The target is a bacterial glutaredoxin domain-containing protein.

Target sequence: MKNIIWTKANCSYCRNAKSMLDEEDIEYEVRLVDEIKWTNDDMLVMAPNELTYPQIFLGEKHVGGCDDLEAYLMLREMGIDT

Starting minibinder: NPLTVAQERRKLERMSRVTTAIAGRTRGRAAARGGRYTPQDQANMANAALLDRLIRQRLEELAQ

The two are predicted to dock like this:
């Protein structure tokens, strides 16, 4: 299963989320929603009812946005697998 | 490099604000949806609450 981050242009939370993944040596695919290759509807297939960017998937787990990723990584650092 | 006690305390205090922000945004999304929490909302709230509890515990340990 691939790790995916759905992003938008000019998105500071997206840059922060990418930085957190990079610091953890987690490989991921960036899906930039530019309404050409990837659309908002494409993101909504995977993350229904989400209103914000980024949206992060670690394998099949929908982690959520930037703050959710930070909480997830902190729990993992503490030895808690969620 | 391992964090100093002061650096660890600052990291934990920042993370405490993150858990509060997650809870607030999740409640806001549910309110916009007529009060219904999705399974993802419930999972995120549970993780935030667990993390908040662990942060408080660690901060108490560092204060000793």
């Amino acid at each position: 299963m691939k790790n995916i981050i759905w992003t938008k242009a000019n998105c500071s939370y997206c840059r922060n989320a990418k930085s957190m993944l990079d610091e953890e040596d987690i490989e991921y695919e960036v899906r930039l929603v530019d309404e050409i290759k990837w659309t908002n509807d494409d993101m909504l297939v995977m993350a229904p009812n989400e209103l914000t960017y980024p949206q992060i998937f670690l394998g099949e787990k929908h982690v959520g946005g930037c703050d959710d990723l930070e909480a997830y990584l902190m729990l993992r650092e503490m030895g808690i697998d969620t | 490099n391992p964090l100093t006690v002061a650096q660890e305390r600052r990291k934990l205090e920042r993370m405490s604000r993150v858990t509060t922000a997650i809870a607030g945004r999740t409640r806001g999304r549910a309110a916009a949806r007529g009060g219904r929490y999705t399974p993802q909302d419930q999972a995120n709230m549970a993780n935030a609450a667990l993390l908040d509890r662990l942060i408080r515990q660690r901060l108490e340990e560092l204060a000793q």

All structures and binding effects here are computed rather than measured, so they may be mistaken.

## Step 1: K11L

Against the target, the K11L form is predicted to perform far worse than the starting design. K11, on the binder's first helix, makes a salt bridge with target E77. Leucine has no charge to offer that carboxylate, and the variant has no reliable modelled pose. Losing the charge pair is a plausible cause, and K11 stays.

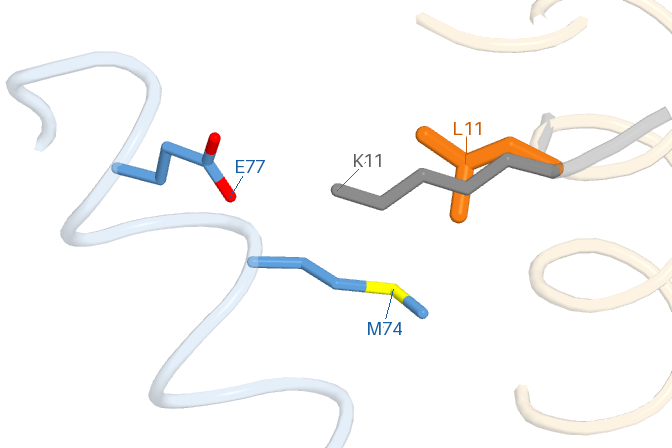
K11L beside target M74 and E77, with the old side chain in gray, the new one in orange and target residues in blue. In every panel, a dashed line is a polar contact in that particular model; the text goes by what most predictions agree on, which may be fewer bonds.

## Step 2: Q40A+L50Y

Q40A+L50Y is expected to make a much looser binder. Both positions are on the binder's second helix: Q40 rests against target H62 and hydrogen-bonds to its backbone, while L50 lies against target L75 and I80. Alanine cannot make that side-chain hydrogen bond, and tyrosine may crowd the hydrophobic patch. The variant's placement is uncertain, and neither swap can be blamed alone. Both are dropped.

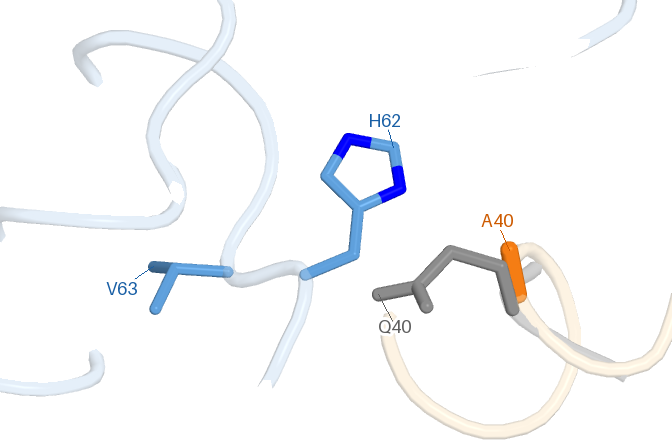
Q40A near target H62 and V63, with the variant laid onto the earlier pose.

## Step 3: N47T

Given N47T, the binder is predicted to bind far worse. N47, on helix 2, contacts target L75 and T82, whereas the threonine version finds no convincing binding position. Threonine branches close to the backbone and lacks the reach of asparagine's amide, so it may fit this spot poorly. The working design keeps N47.

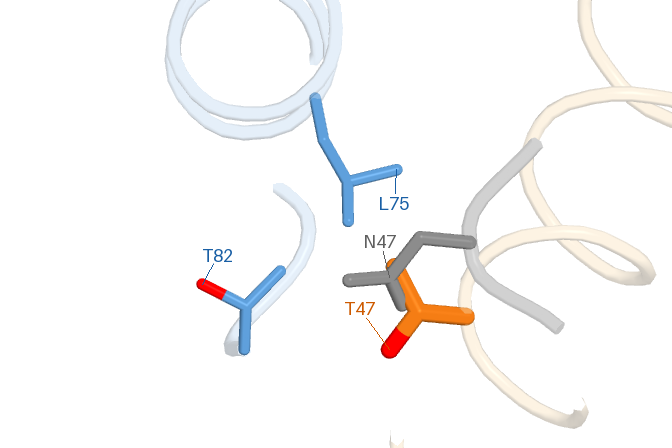
N47T with target L75 and T82.

## Step 4: L50R

The L50R form performs worse than the working design in the prediction. The swap puts a long, charged side chain where leucine meets target L75 and I80. No dependable pose shows where the arginine goes, but a charge presumably suits that greasy surface less well. L50 stays.

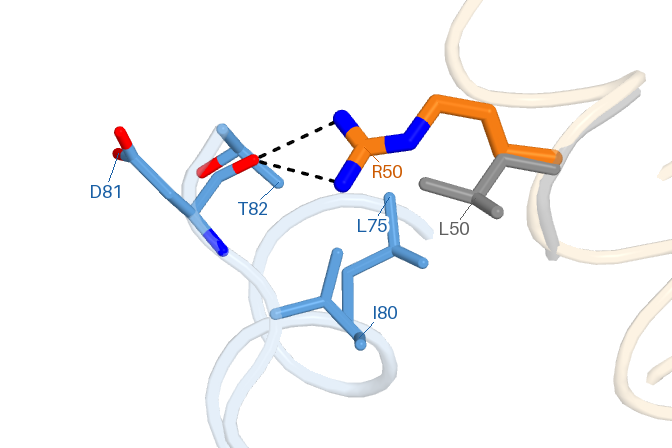
L50R with target L75, I80, D81 and T82.

## Step 5: L51F

L51F is predicted to loosen binding greatly. Binder L51, on helix 2, nestles among target A71, M74, L75 and M78. Phenylalanine is also hydrophobic, yet the complex can no longer be modelled with confidence. Its rigid ring may be too bulky for the site, and the starting sequence remains the working design.

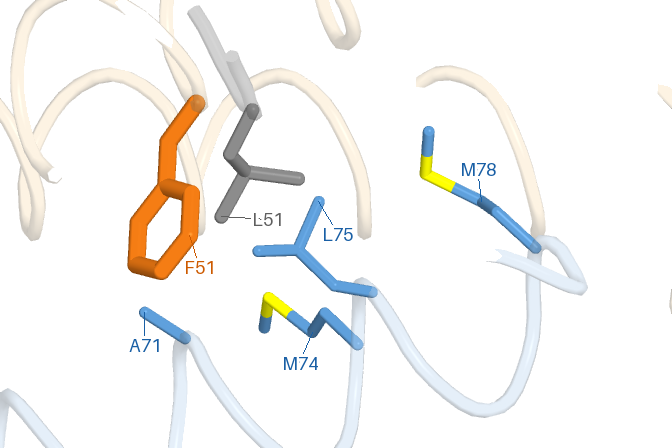
L51F among target A71, M74, L75 and M78.

## Step 6: M15I+V18R

With M15I+V18R, the binder is expected to bind far better, and this becomes the working design. Both swaps are on helix 1, and the pose shifts. M15 lies against target E70 and M74, whereas I15 meets M74, E77 and M78. V18 touches target D67, whereas R18 forms a salt bridge with E70 and leans on M74.

Their neighbours adjust too. Binder R14 moves its salt bridge from target E70 to E77, and binder I22 leaves target D67. Binder K11 trades its salt bridge with E77 for packing and a hydrogen bond to that residue's backbone. Arginine seems well matched to a surface where acids border a methionine, since it offers both a charged tip and an aliphatic stem. Still, the gain belongs to the pair.

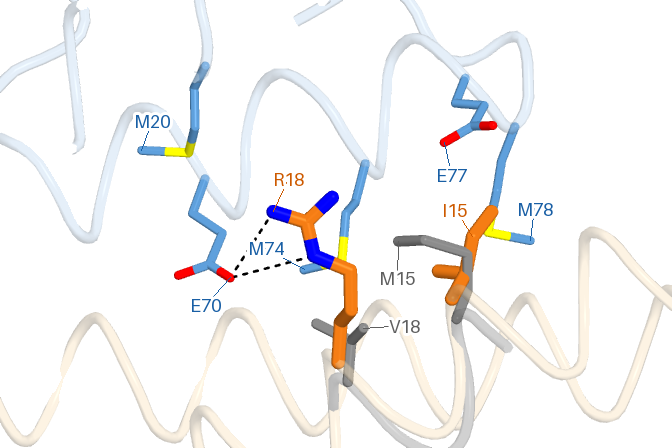
M15I+V18R with target M20, E70, M74, E77 and M78, with the old binder laid onto the new pose.

## Step 7: K11N

The K11N form is computed to perform worse than the working design. Lysine lies against target E77 and bonds to its backbone, while the shorter asparagine only grazes it. On helix 2, Q40 and N47 gain contact with target D68 and L75 respectively, but N44 loses its hold on target D67. Taken with K11L, this suggests that lysine's reach and charged tip are useful here, and K11 is kept.

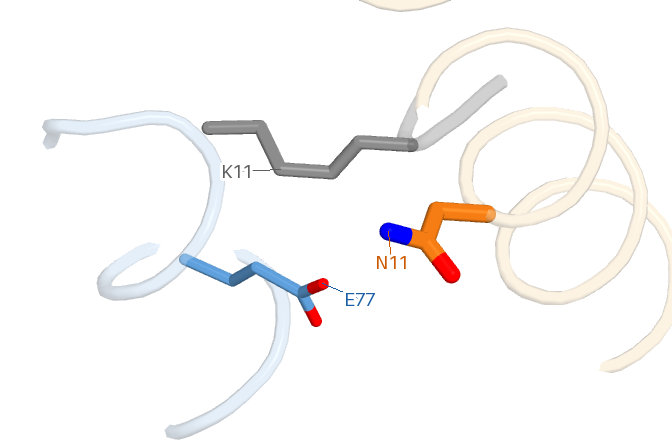
K11N beside target E77.

## Step 8: V5P

V5P is predicted to give a far looser binder. Neither residue makes lasting contact with the target from this position early in helix 1. Binder R18 and I22 gain packing on target E70 and A71, but the hydrogen bonds from binder K11 to target E77 and from binder N44 to target D67 disappear. Proline lacks the backbone NH that a helix uses, so the damage may come indirectly, through a distorted helix. V5 stays.

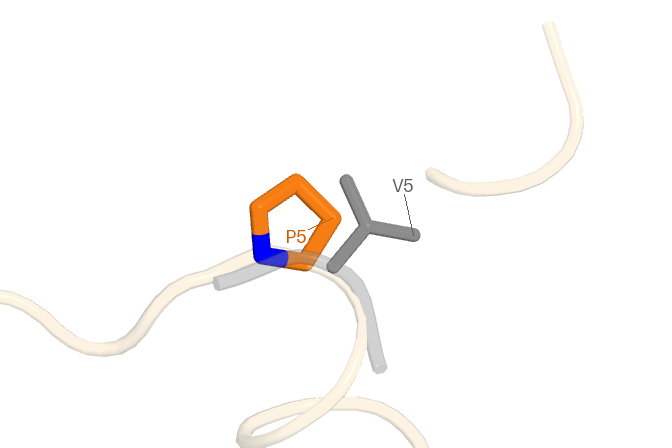
V5P, with the old binder laid onto the new pose and no target residue close enough to draw.

## Step 9: Q40R

If the binder is given Q40R, it is expected to bind better, and the swap is carried forward. In the current pose Q40 hydrogen-bonds to target D68. R40 lies against D68 and forms salt bridges with both it and E50, in a target loop. A longer, positive side chain plausibly benefits from spanning these acids.

Elsewhere, binder R18 adds packing against target E70 and binder I22 against target D67 and A71. Binder N44 and I55 lose touch with target D67 and M78 respectively.

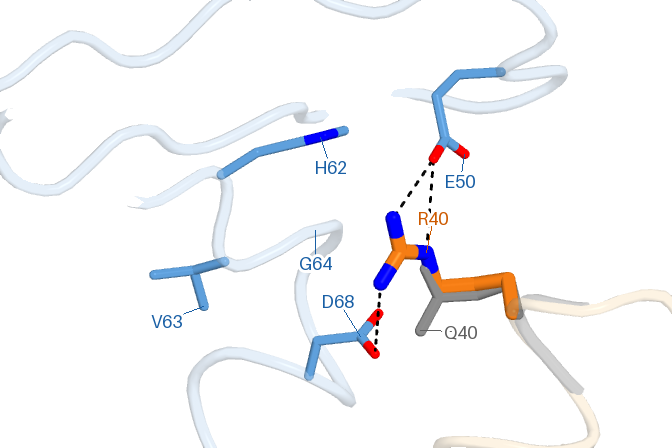
Q40R with target E50, H62, V63, G64 and D68, with the old binder laid onto the new pose.

## Step 10: L51W

In the prediction, the L51W form performs far worse than the working design. L51 now sits against target A71, M74 and L75, and with tryptophan no trustworthy pose emerges. This echoes phenylalanine and suggests that the site cannot accommodate a large aromatic ring. The swap is dropped.

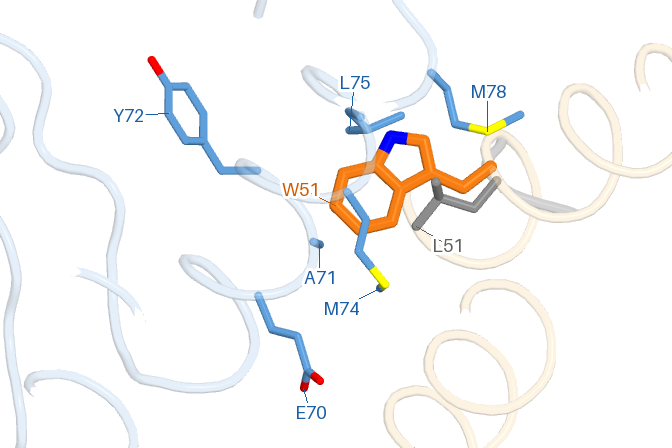
L51W near target A71, M74, L75 and M78, with the variant laid onto the earlier pose.

## Step 11: L51V

L51V is also expected to make the binder much looser. Again the binding position is unresolved, but valine may be too short to reach target A71, M74 and L75, and it is less comfortable in a helix. Since both larger and smaller hydrophobic residues fare badly, leucine's particular shape appears to matter. L51 stays.

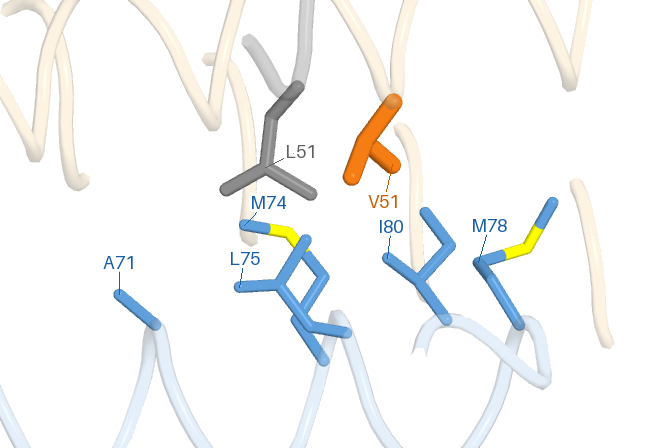
L51V with target A71, M74, L75, M78 and I80.

## Step 12: I15H+R25K+R58A

Given I15H+R25K+R58A, the binder is predicted to bind worse. H15 keeps contact with target M74 and hydrogen-bonds to E77, but gives up isoleucine's contact with M78. Further along helix 1, R25 pairs with target D67 and E70, while K25 pairs only with D67. Position 58, on helix 2, hardly reaches target M78 with either side chain.

The salt bridge to target E77 passes from binder R14 to K11. Target M78 gains binder I55 but loses L12, and binder I22 leaves target D67. Poorer hydrophobic packing and charge pairing could both contribute, but the swaps cannot be separated and none is kept.

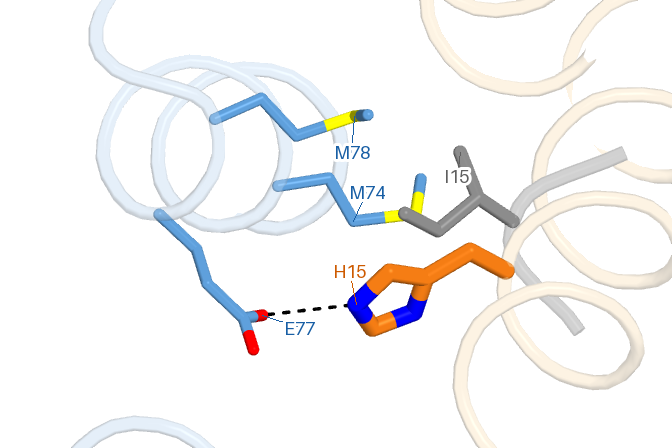
I15H with target M74, E77 and M78.

## Step 13: R29A+L51Q

The R29A+L51Q form is computed to perform far worse than the working design. Alanine removes the salt bridge from R29, on helix 1, to target D67. Glutamine brings a polar amide to the hydrophobic site at target A71, M74 and L75. No credible pose results. The other swaps at 51 make L51Q a suspect, though R29A may share the cost, and both are discarded.

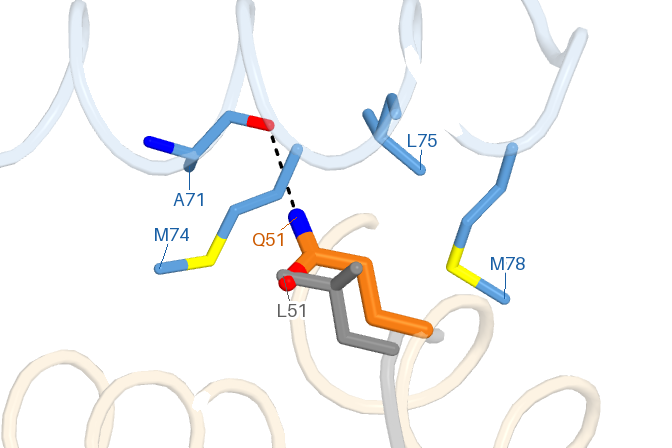
L51Q with target A71, M74, L75 and M78.

## Step 14: S16D+N44L+A48V

S16D+N44L+A48V is predicted to make a tighter binder, and all three swaps enter the working design. On helix 2, N44 only brushes target D67 and D68, while L44 settles against D67. Positions 16, on helix 1, and 48, on helix 2, have no persistent target contact before or after.

Binder R40 gives up its salt bridge with target D68, but gains hydrogen bonds to H62 and the V63 backbone, plus contact with G64. Binder R25 loses its pairing with target E70, and binder N47 leaves target A71. Leucine favors a helix more than asparagine does and may help position R40, though the other two swaps could also act indirectly.

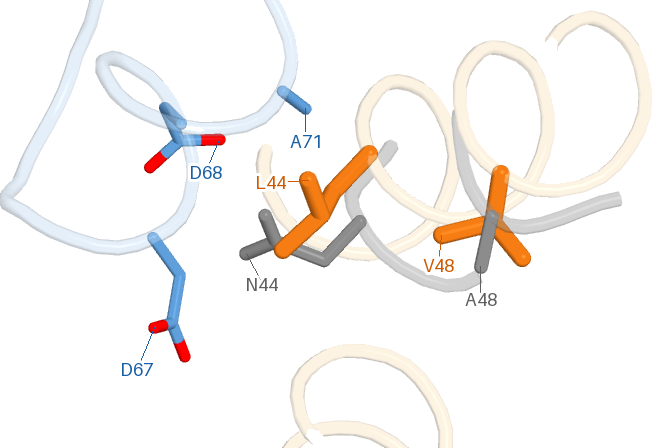
N44L+A48V with target D67, D68 and A71.

## Step 15: L44M

With L44M, the binder is expected to bind worse. Methionine touches more of the target, adding D68 and A71 to leucine's contact with D67. However, binder R40 returns to its salt bridge with D68 and loses its hydrogen bonds to target H62 and V63, while binder K11 stops packing against target E77. The longer, more flexible side chain may disturb R40's arrangement, so broader local contact need not help. L44 stays.

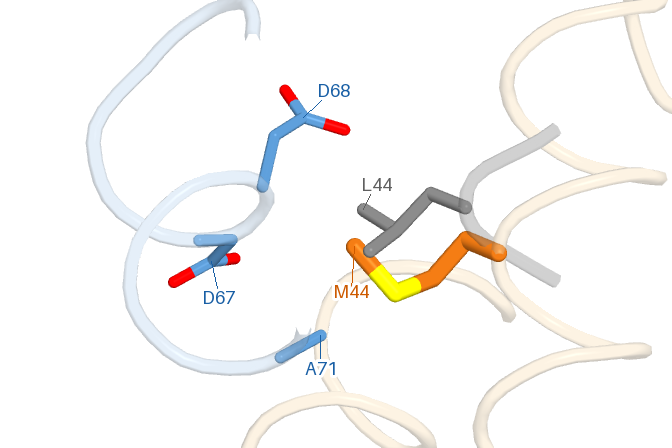
L44M with target D67, D68 and A71.

## Step 16: Q57E

The Q57E form is predicted to perform on a par with the working design. Neither side chain engages the target consistently from this spot on helix 2, which may explain why an extra negative charge is tolerated. The swap is not adopted.

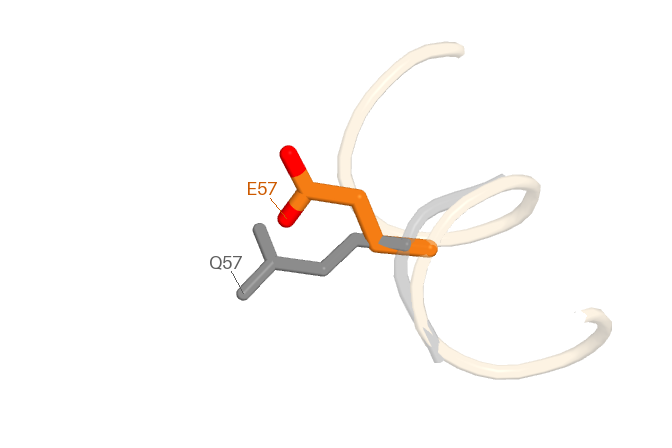
Q57E, with no target residue close enough to draw.

## The resulting design

The best design overall carries M15I+S16D+V18R+Q40R+N44L+A48V. It is predicted to bind far better than the start, with a confidently modelled interface.

Final sequence: NPLTVAQERRKLERIDRRTTAIAGRTRGRAAARGGRYTPRDQALMANVALLDRLIRQRLEELAQ

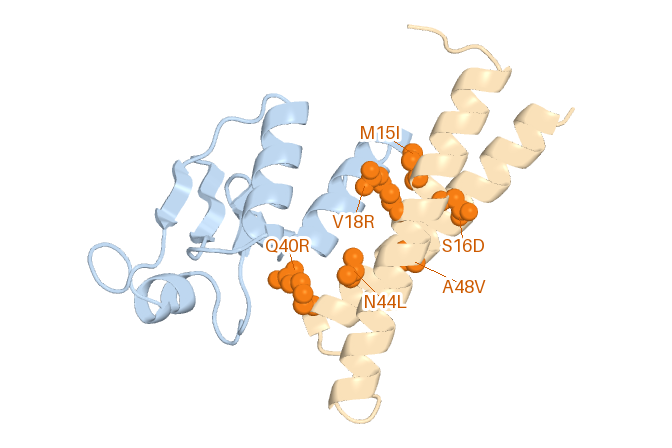
The whole final complex, with the target in pale blue, the binder in pale orange and side chains that differ from the start as orange spheres.

The predictions favor aliphatic side chains over the target's hydrophobic patch of A71, M74, L75, M78 and I80. Binder L51 is central, and leucine is preferred over every alternative tried there. L12, I15, I22, L50 and L54 complete the packing, while N47, against target L75, is preferred to threonine.

Around that patch, they favor long, positive side chains facing the target's acids: binder K11 and R14 at E77, R18 at E70, and R25 and R29 at D67. Binder R40 reaches target E50 and the strand at H62 and V63, with leucine preferred to methionine at nearby position 44. Some of these roles rest only on modelled contacts or combined swaps.

The predictions argue against resizing L51, putting arginine at 50, replacing K11 with a shorter neutral residue, or placing proline early in helix 1, even at a position that does not touch the target.